Side-chain replacements in a minibinder against a bacterial cell wall hydrolase

The target was a bacterial cell wall hydrolase with the sequence: MKMKDKDILARTLWGEARGEGRAGMEAVAAVIMNRYNASAWYSGPTIAAVARKKYQFSCWNPKDPNYDKLLSVDETDPLFALALEIADNAIAGKLADPTDGATHYFASYIAAPDWSYGAQQTAKIGKHLFYKGVA

The starting design was a 71-residue minibinder: MKTPREKLQDYYRQMGNSQGNQPAVFEMAAAARKVLENPNATDEDVRAALERVRQFVREEYQWPTDEEEEQ

Backbone model:
Amino acid sequence: MKMKDKDILARTLWGEARGEGRAGMEAVAAVIMNRYNASAWYSGPTIAAVARKKYQFSCWNPKDPNYDKLLSVDETDPLFALALEIADNAIAGKLADPTDGATHYFASYIAAPDWSYGAQQTAKIGKHLFYKGVA
Amino acid sequence: MKTPREKLQDYYRQMGNSQGNQPAVFEMAAAARKVLENPNATDEDVRAALERVRQFVREEYQWPTDEEEEQ
Repeated sequence: MKMKDKDILARTLWGEARGEGRAGMEAVAAVIMNRYNASAWYSGPTIAAVARKKYQFSCWNPKDPNYDKLLSVDETDPLFALALEIADNAIAGKLADPTDGATHYFASYIAAPDWSYGAQQTAKIGKHLFYKGVA
Repeated sequence: MKTPREKLQDYYRQMGNSQGNQPAVFEMAAAARKVLENPNATDEDVRAALERVRQFVREEYQWPTDEEEEQ
């Protein structure tokens, strides 16, 4: 396993879900692993490539107000230390998938995106709604 | 060489499948879909929609557009 995959996955969990703690970050990790393991356009050759795919996870947008923090955070931040632990578990195949195979999610307080219509909602974890069966 | 319609379809797929809390991205994707699904849309309508998406990408992501990647 490349060090870059663990680091990028952990930063993505932290950027996307640190406010929802362990449960939220585990759910996002499961989505990324489900995408990585799929035969779909949103997959990629590495976990890092999936997590950094253009447009997919907004924490990697340079205009995101937390982008500088995302790049500089380290294990002295307790939530990032937790993100690193979760990333290790996900990569090692030790993370139980709390989302029942979801490949997509959105914040519960925004208007539902086009892709969610006709898909199956599989979980609500924190403020995120998780979906599989997206066309 | 992809056509403008094919390029707009690629943007729609990627942006429409973005994750999390991205309502502006979802709105751009929905606008692109309306043009792609309009049987009366002209080539000019498609090119205008593509340019609106390109402008959004330049302003919001600071990533190369499809056009810039081809250069």

All structures and effects on binding described here were predicted by computation, and none was measured.

The first candidate had isoleucine in place of Gln22, a binder loop residue that lay against target Ser58 and hydrogen-bonded to the backbone of target Tyr55 and Gln56. For this replacement, predicted binding held about steady, and the starting design was retained. The candidate could not be placed reliably on the target, so its contacts offered no explanation.

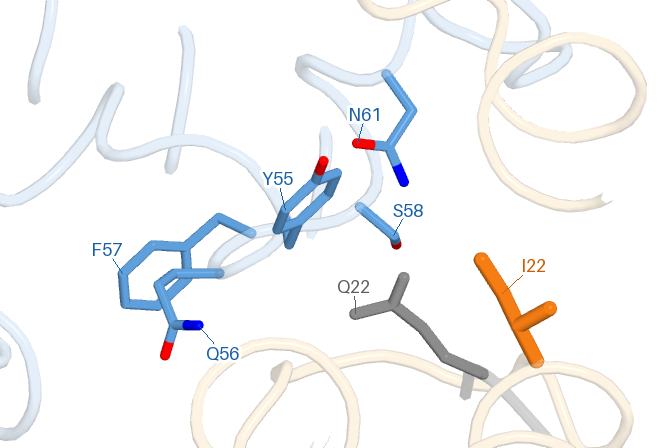
Isoleucine (orange) in place of binder Gln22 (gray), with target Tyr55, Gln56, Ser58 and Asn61 in blue. These views use one predicted model apiece and draw its polar contacts as dashes; some don't hold up in repeat predictions, and the text doesn't count them.

Glutamine was next put in place of Arg13, which rested on target Trp41 from the binder's first helix. Bearing this replacement, the binder was predicted to bind with much the same strength, and the change was not kept. Gln13 also rested on Trp41, suggesting that this contact did not need a positive charge.

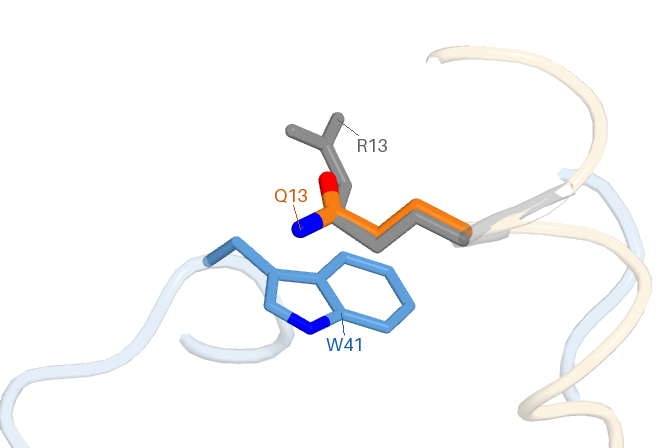
Glutamine in place of binder Arg13, beside target Trp41.

In the binder's third helix, leucine was tried in place of Tyr61, which contacted target Tyr55 and Asn61. The candidate was predicted to outperform the starting design and became the best design so far. Leu61 stayed against Tyr55 and formed a backbone-to-backbone hydrogen bond with target Lys63. Binder Glu60 exchanged its backbone bond to Asn61 for a salt bridge with Lys63, binder Gln22 bonded to Asn61, and binder Pro23 met target Ile110. The smaller side chain may have let the binder settle more closely.

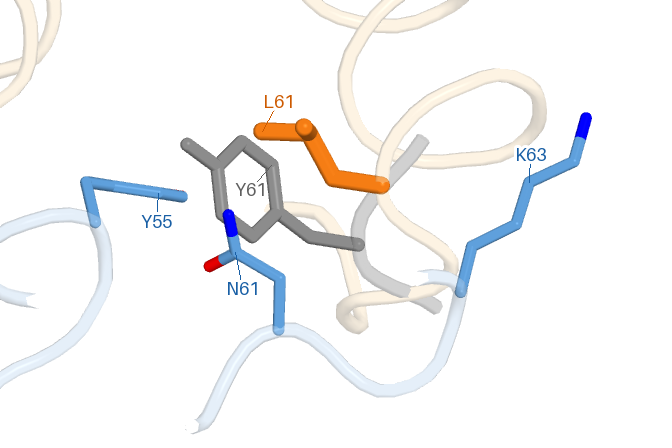
Leucine in place of binder Tyr61, with target Tyr55, Asn61 and Lys63.

With Leu61 carried forward, glutamate was put in place of Ser18, a binder loop residue that touched target Gln56 and bonded through its backbone to target Trp115. In the model, the binder appeared to bind less tightly, so serine stayed. Glu18 reached target Tyr55, Gln56 and Ser58, hydrogen-bonding to the last, but binder Gly20 lost its backbone bonds to target Tyr105 and Ala107. The longer side chain probably made its contacts by pulling the loop out of position.

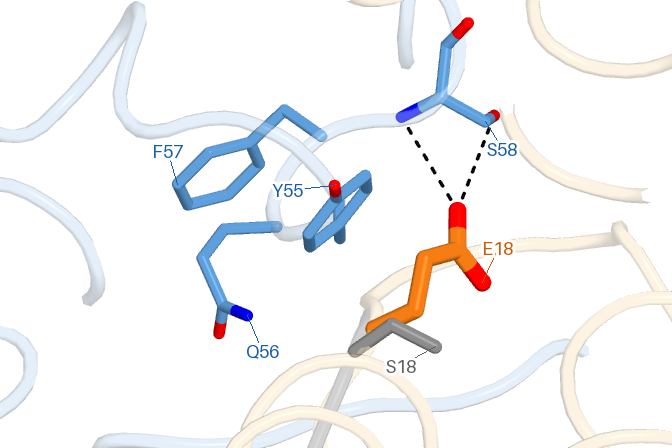
Glutamate in place of binder Ser18, with target Tyr55, Gln56, Phe57 and Ser58.

The next candidate had arginine in place of Phe26, which lay on target Ile110 and Pro113 from the binder's second helix. Under this replacement, computed binding was essentially unaffected, and phenylalanine was retained. Arg26 kept the contact with Pro113 but not Ile110. The aliphatic part of arginine may have partly substituted for the ring.

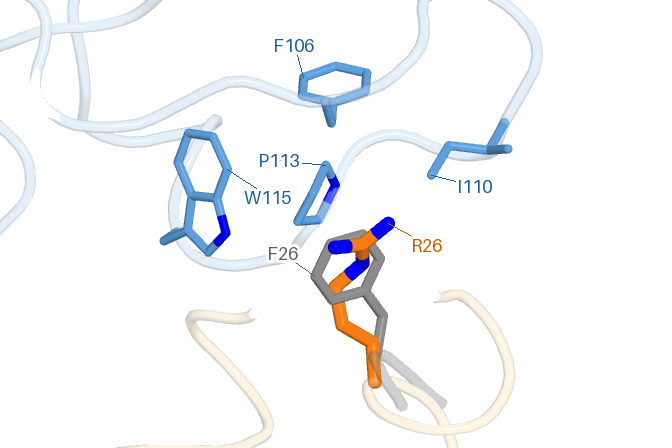
Arginine in place of binder Phe26, with target Phe106, Ile110, Pro113 and Trp115.

Valine was then tried in place of binder Gln22, which now touched target Ser58 and hydrogen-bonded to target Asn61 and the Tyr55 backbone. According to the prediction, this made the binder neither clearly better nor worse at holding the target, and it was not adopted. Val22 only grazed target Ser58 and Ile110. Gains elsewhere, including contact between binder Asn17 and target His104, may have offset the lost bonds.

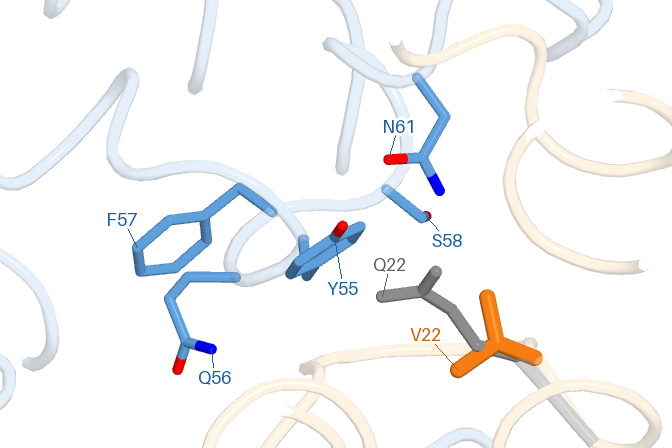
Valine in place of binder Gln22, with target Tyr55, Gln56, Ser58 and Asn61.

Another candidate combined leucine in place of binder Pro23, which touched target Ile110, with phenylalanine in place of binder Leu61, which touched target Tyr55 and bonded to the Lys63 backbone. For this pair, predicted binding was far lower, and both were discarded. No dependable model of the complex emerged, and the loss could not be assigned to either replacement.

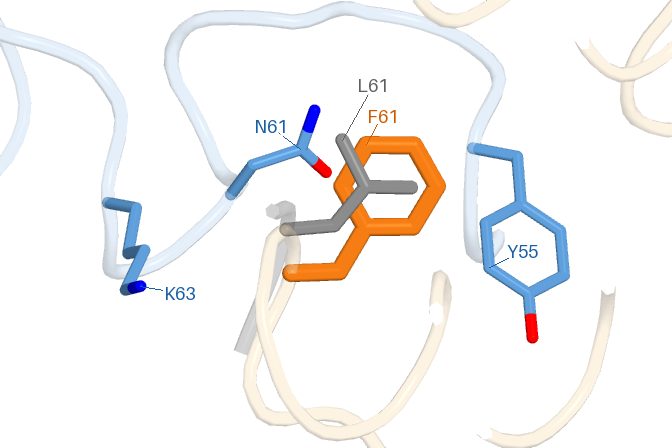
Phenylalanine in place of binder Leu61, with target Tyr55, Asn61 and Lys63.

Asparagine alone was then put in place of Pro23, in the binder's second helix next to target Ile110. Bearing asparagine, the binder was expected to bind less strongly, so proline remained. Asn23 still touched Ile110, but binder Asn21 lost contact with target Ala107. The rigid, nonpolar proline ring may both have suited Ile110 and steadied the preceding binder loop.

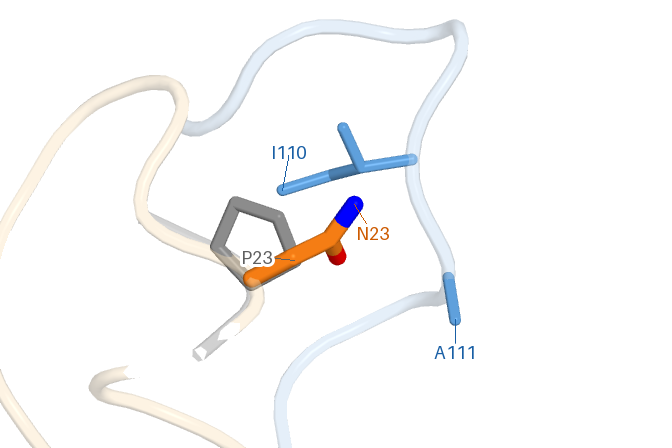
Asparagine in place of binder Pro23, with target Ile110 and Ala111.

Aspartate was tried in place of Glu59, whose backbone hydrogen-bonded to target Lys63 from the binder's third helix. The candidate was predicted to roughly match the best design so far and did not displace it. Asp59 made the same bond, and shortening the side chain presumably mattered little because the contact came from the main chain.

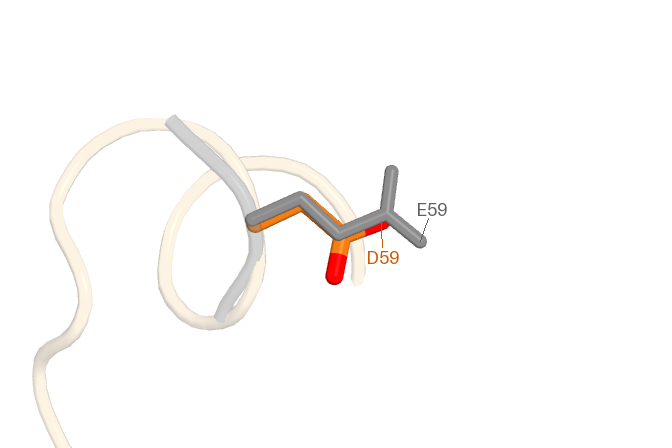
Aspartate in place of binder Glu59, with no target residue near enough to be drawn.

Tyrosines were next put in place of both Gln19 and Gly20 in the binder loop. Gln19 had nestled among target Arg35, Gln56, Phe57, His104 and Tyr105, bonding to the backbones of Gln56 and Tyr105, while Gly20 paired with the backbone of target Tyr105 and Ala107. With both tyrosines, the modelled binder appeared to bind far less tightly, and it was set aside. Its position on the target was uncertain. The rings probably overcrowded a closely fitted loop, although their separate effects were unresolved.

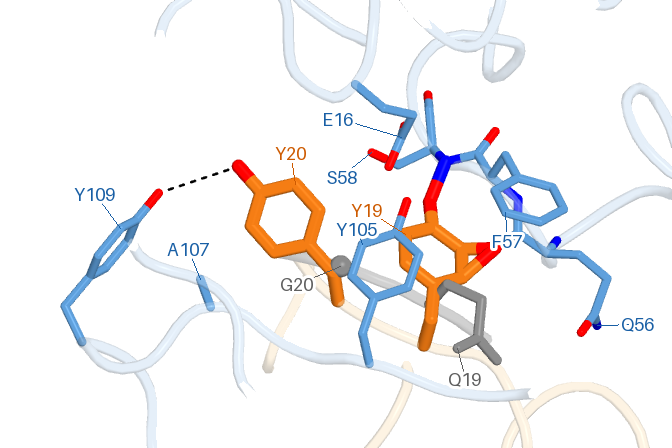
Tyrosines in place of binder Gln19 and Gly20, with target Glu16, Gln56, Phe57, Tyr105, Ala107 and Tyr109.

In the loop after the binder's third helix, tyrosine was tried in place of Trp63, which contacted target Lys54, Tyr55, Asn61 and Pro62 and hydrogen-bonded to Asn61. Under this replacement, predicted binding was worse, and it was not kept. Tyr63 preserved those contacts and added a bond to the backbone of target Trp60, but binder Leu61 lost its backbone bond with target Lys63. That loss may have outweighed the gain.

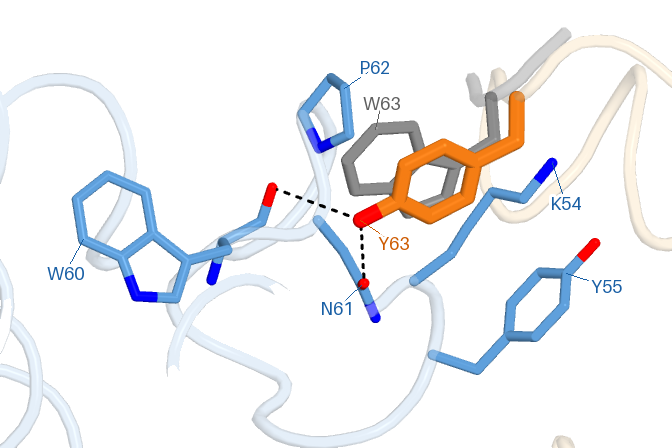
Tyrosine in place of binder Trp63, with target Lys54, Tyr55, Trp60, Asn61 and Pro62.

Isoleucine in place of binder Gln22 was then examined in the Leu61 design, where the glutamine contacted target Tyr55, Ser58 and Asn61. According to the prediction, it made the binder worse at holding the target, so glutamine stayed. Ile22 touched only Ser58, while binder Gly20 lost its bond to target Tyr105 and binder Asn21 left target Ala107. Since valine had been tolerated in this design and isoleucine in the starting one, a context-dependent disturbance of the loop seemed a likelier cause than the missing glutamine bonds alone.

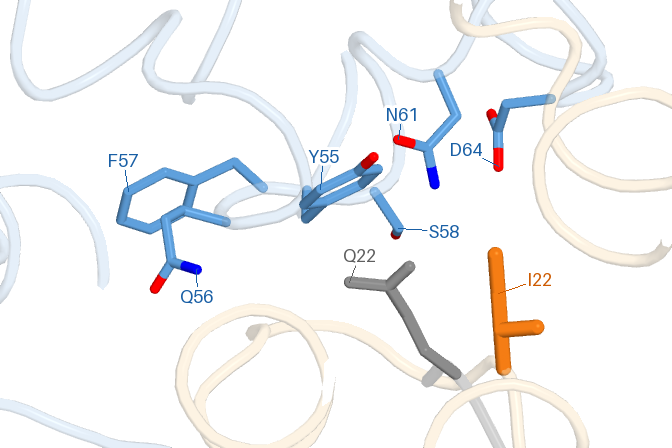
Isoleucine in place of binder Gln22, with target Tyr55, Gln56, Ser58, Asn61 and Asp64.

Valine was put in place of binder Gly20, the backbone partner of target strand residues Tyr105 and Ala107. For this single replacement, computed binding was far lower, and glycine was retained. The bound arrangement could not be predicted with confidence. Glycine needs little room and adopts backbone angles unfavorable to valine, and either property could have mattered here.

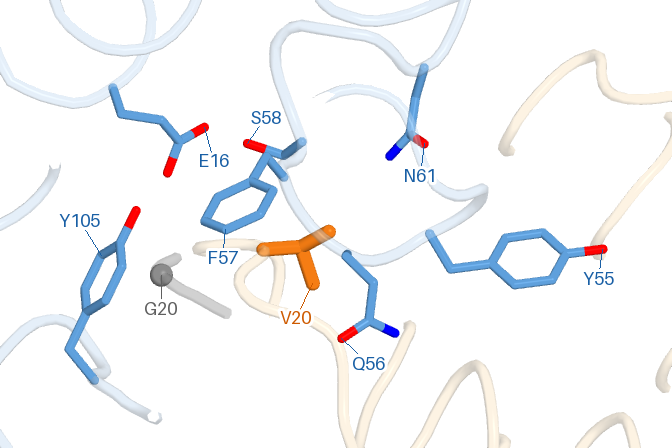
Valine in place of binder Gly20, laid onto the earlier design's pose, with target Glu16, Gln56, Phe57, Ser58 and Tyr105.

Glycines were then put in place of binder Ser18, which touched target Gln56 and bonded to Trp115, and binder Gln62, which lay against target Pro62 and Lys63. Bearing both, the binder was predicted to bind more strongly and became the best design so far. Gly18 kept the backbone bond to Trp115, whereas Gly62 only brushed the former partners of Gln62. Binder Gly16 also bonded to Trp115 and binder Leu61 reached target Asn61, although binder Glu60 lost its salt bridge. Added loop flexibility may have eased the fit, but neither glycine was tested alone.

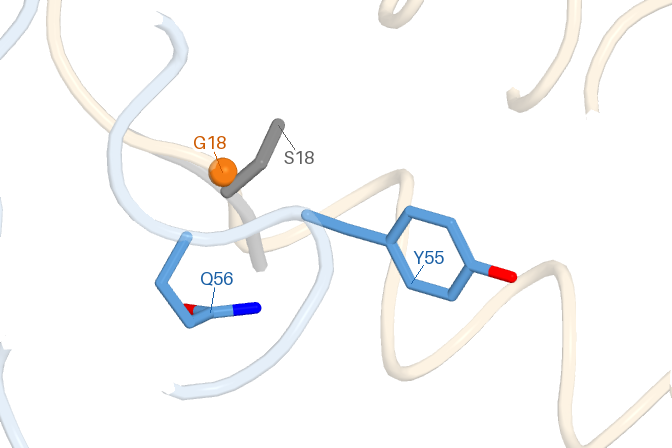
Glycine in place of binder Ser18, with target Tyr55 and Gln56.

On that design, glutamate was tried in place of Gln14, which touched target Tyr55 from the first helix and bonded through its backbone to target Gln56. The candidate was predicted to outperform the best design so far and succeeded it. Glu14 kept both interactions and binder Tyr12 met target Asp114, while some contacts faded, including that of binder Arg13 with target Trp41. These changes did not clearly explain the gain.

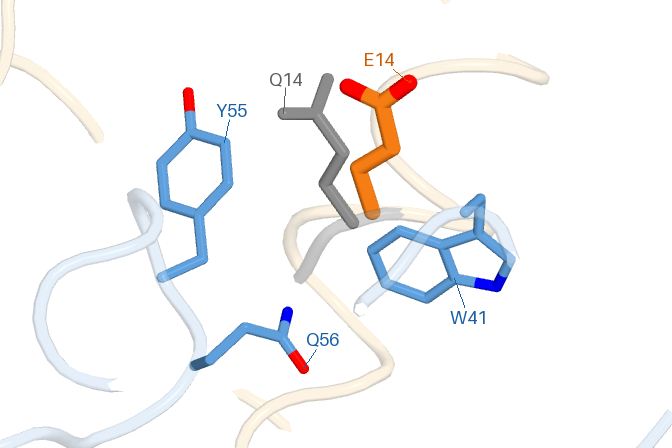
Glutamate in place of binder Gln14, with target Trp41, Tyr55 and Gln56.

With Glu14 retained, isoleucine was put in place of binder Arg13, by now only grazing target Trp41, together with glutamine in place of binder Trp63, which contacted target Lys54, Tyr55, Asn61 and Pro62. With this pair, the modelled binder appeared to bind more tightly, and both were kept. Ile13 and Glu14 lay against Trp41, while Gln63 still touched Lys54, Tyr55 and Pro62 and bonded to Asn61. Binder Tyr11 and Asn17 gained contacts with target Tyr55 and Trp115, respectively. Closer packing of the first helix may have helped, although neither replacement could be credited separately.

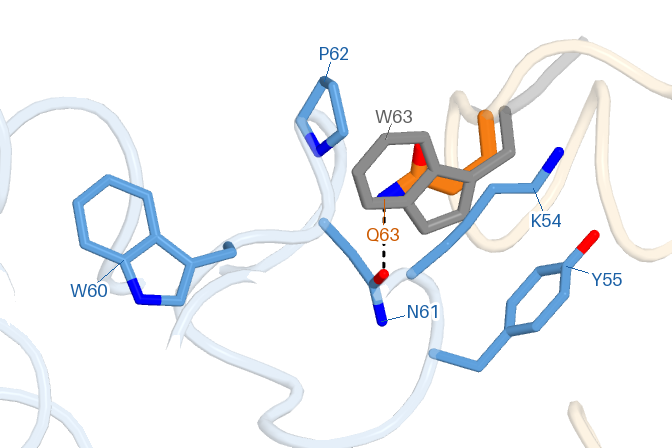
Glutamine in place of binder Trp63, with target Lys54, Tyr55, Trp60, Asn61 and Pro62.

This candidate, carrying Ile13, Glu14, Gly18, Leu61, Gly62 and Gln63, was the best overall. Its interface was modelled with confidence, and its predicted binding was far better than that of the starting design.

Its sequence was: MKTPREKLQDYYIEMGNGQGNQPAVFEMAAAARKVLENPNATDEDVRAALERVRQFVREELGQPTDEEEEQ

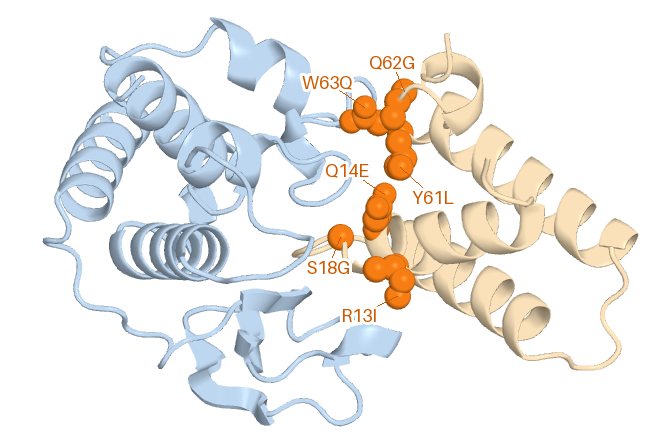
The whole final complex, with the target in pale blue, the binder in pale orange and the side chains that differ from the start as orange spheres.

Overall, the predictions favored a compact binder loop fitted against target Tyr105 and Ala107, with glutamine at position 19 and glycine at 20, flanked by a small residue at 18 and proline at 23. They also favored leucine at binder position 61 against target Tyr55 and glutamate at 14 beside target Tyr55 and Trp41. Glycines at binder positions 18 and 62 were supported only as a pair, as were nonpolar Ile13 and polar Gln63. Binder Tyr12 and Arg33 engaged target Asp114, and binder Glu69 formed a salt bridge with target Lys54, but these residues were never varied. Binder positions 26 and 59 tolerated the replacements tried. The predictions disfavored glutamate at 18, asparagine at 23, tyrosine at 63 and, alongside Leu61, isoleucine at 22. They weighed most heavily against Leu23 combined with Phe61, and against added bulk at position 20, whether alone or together with 19.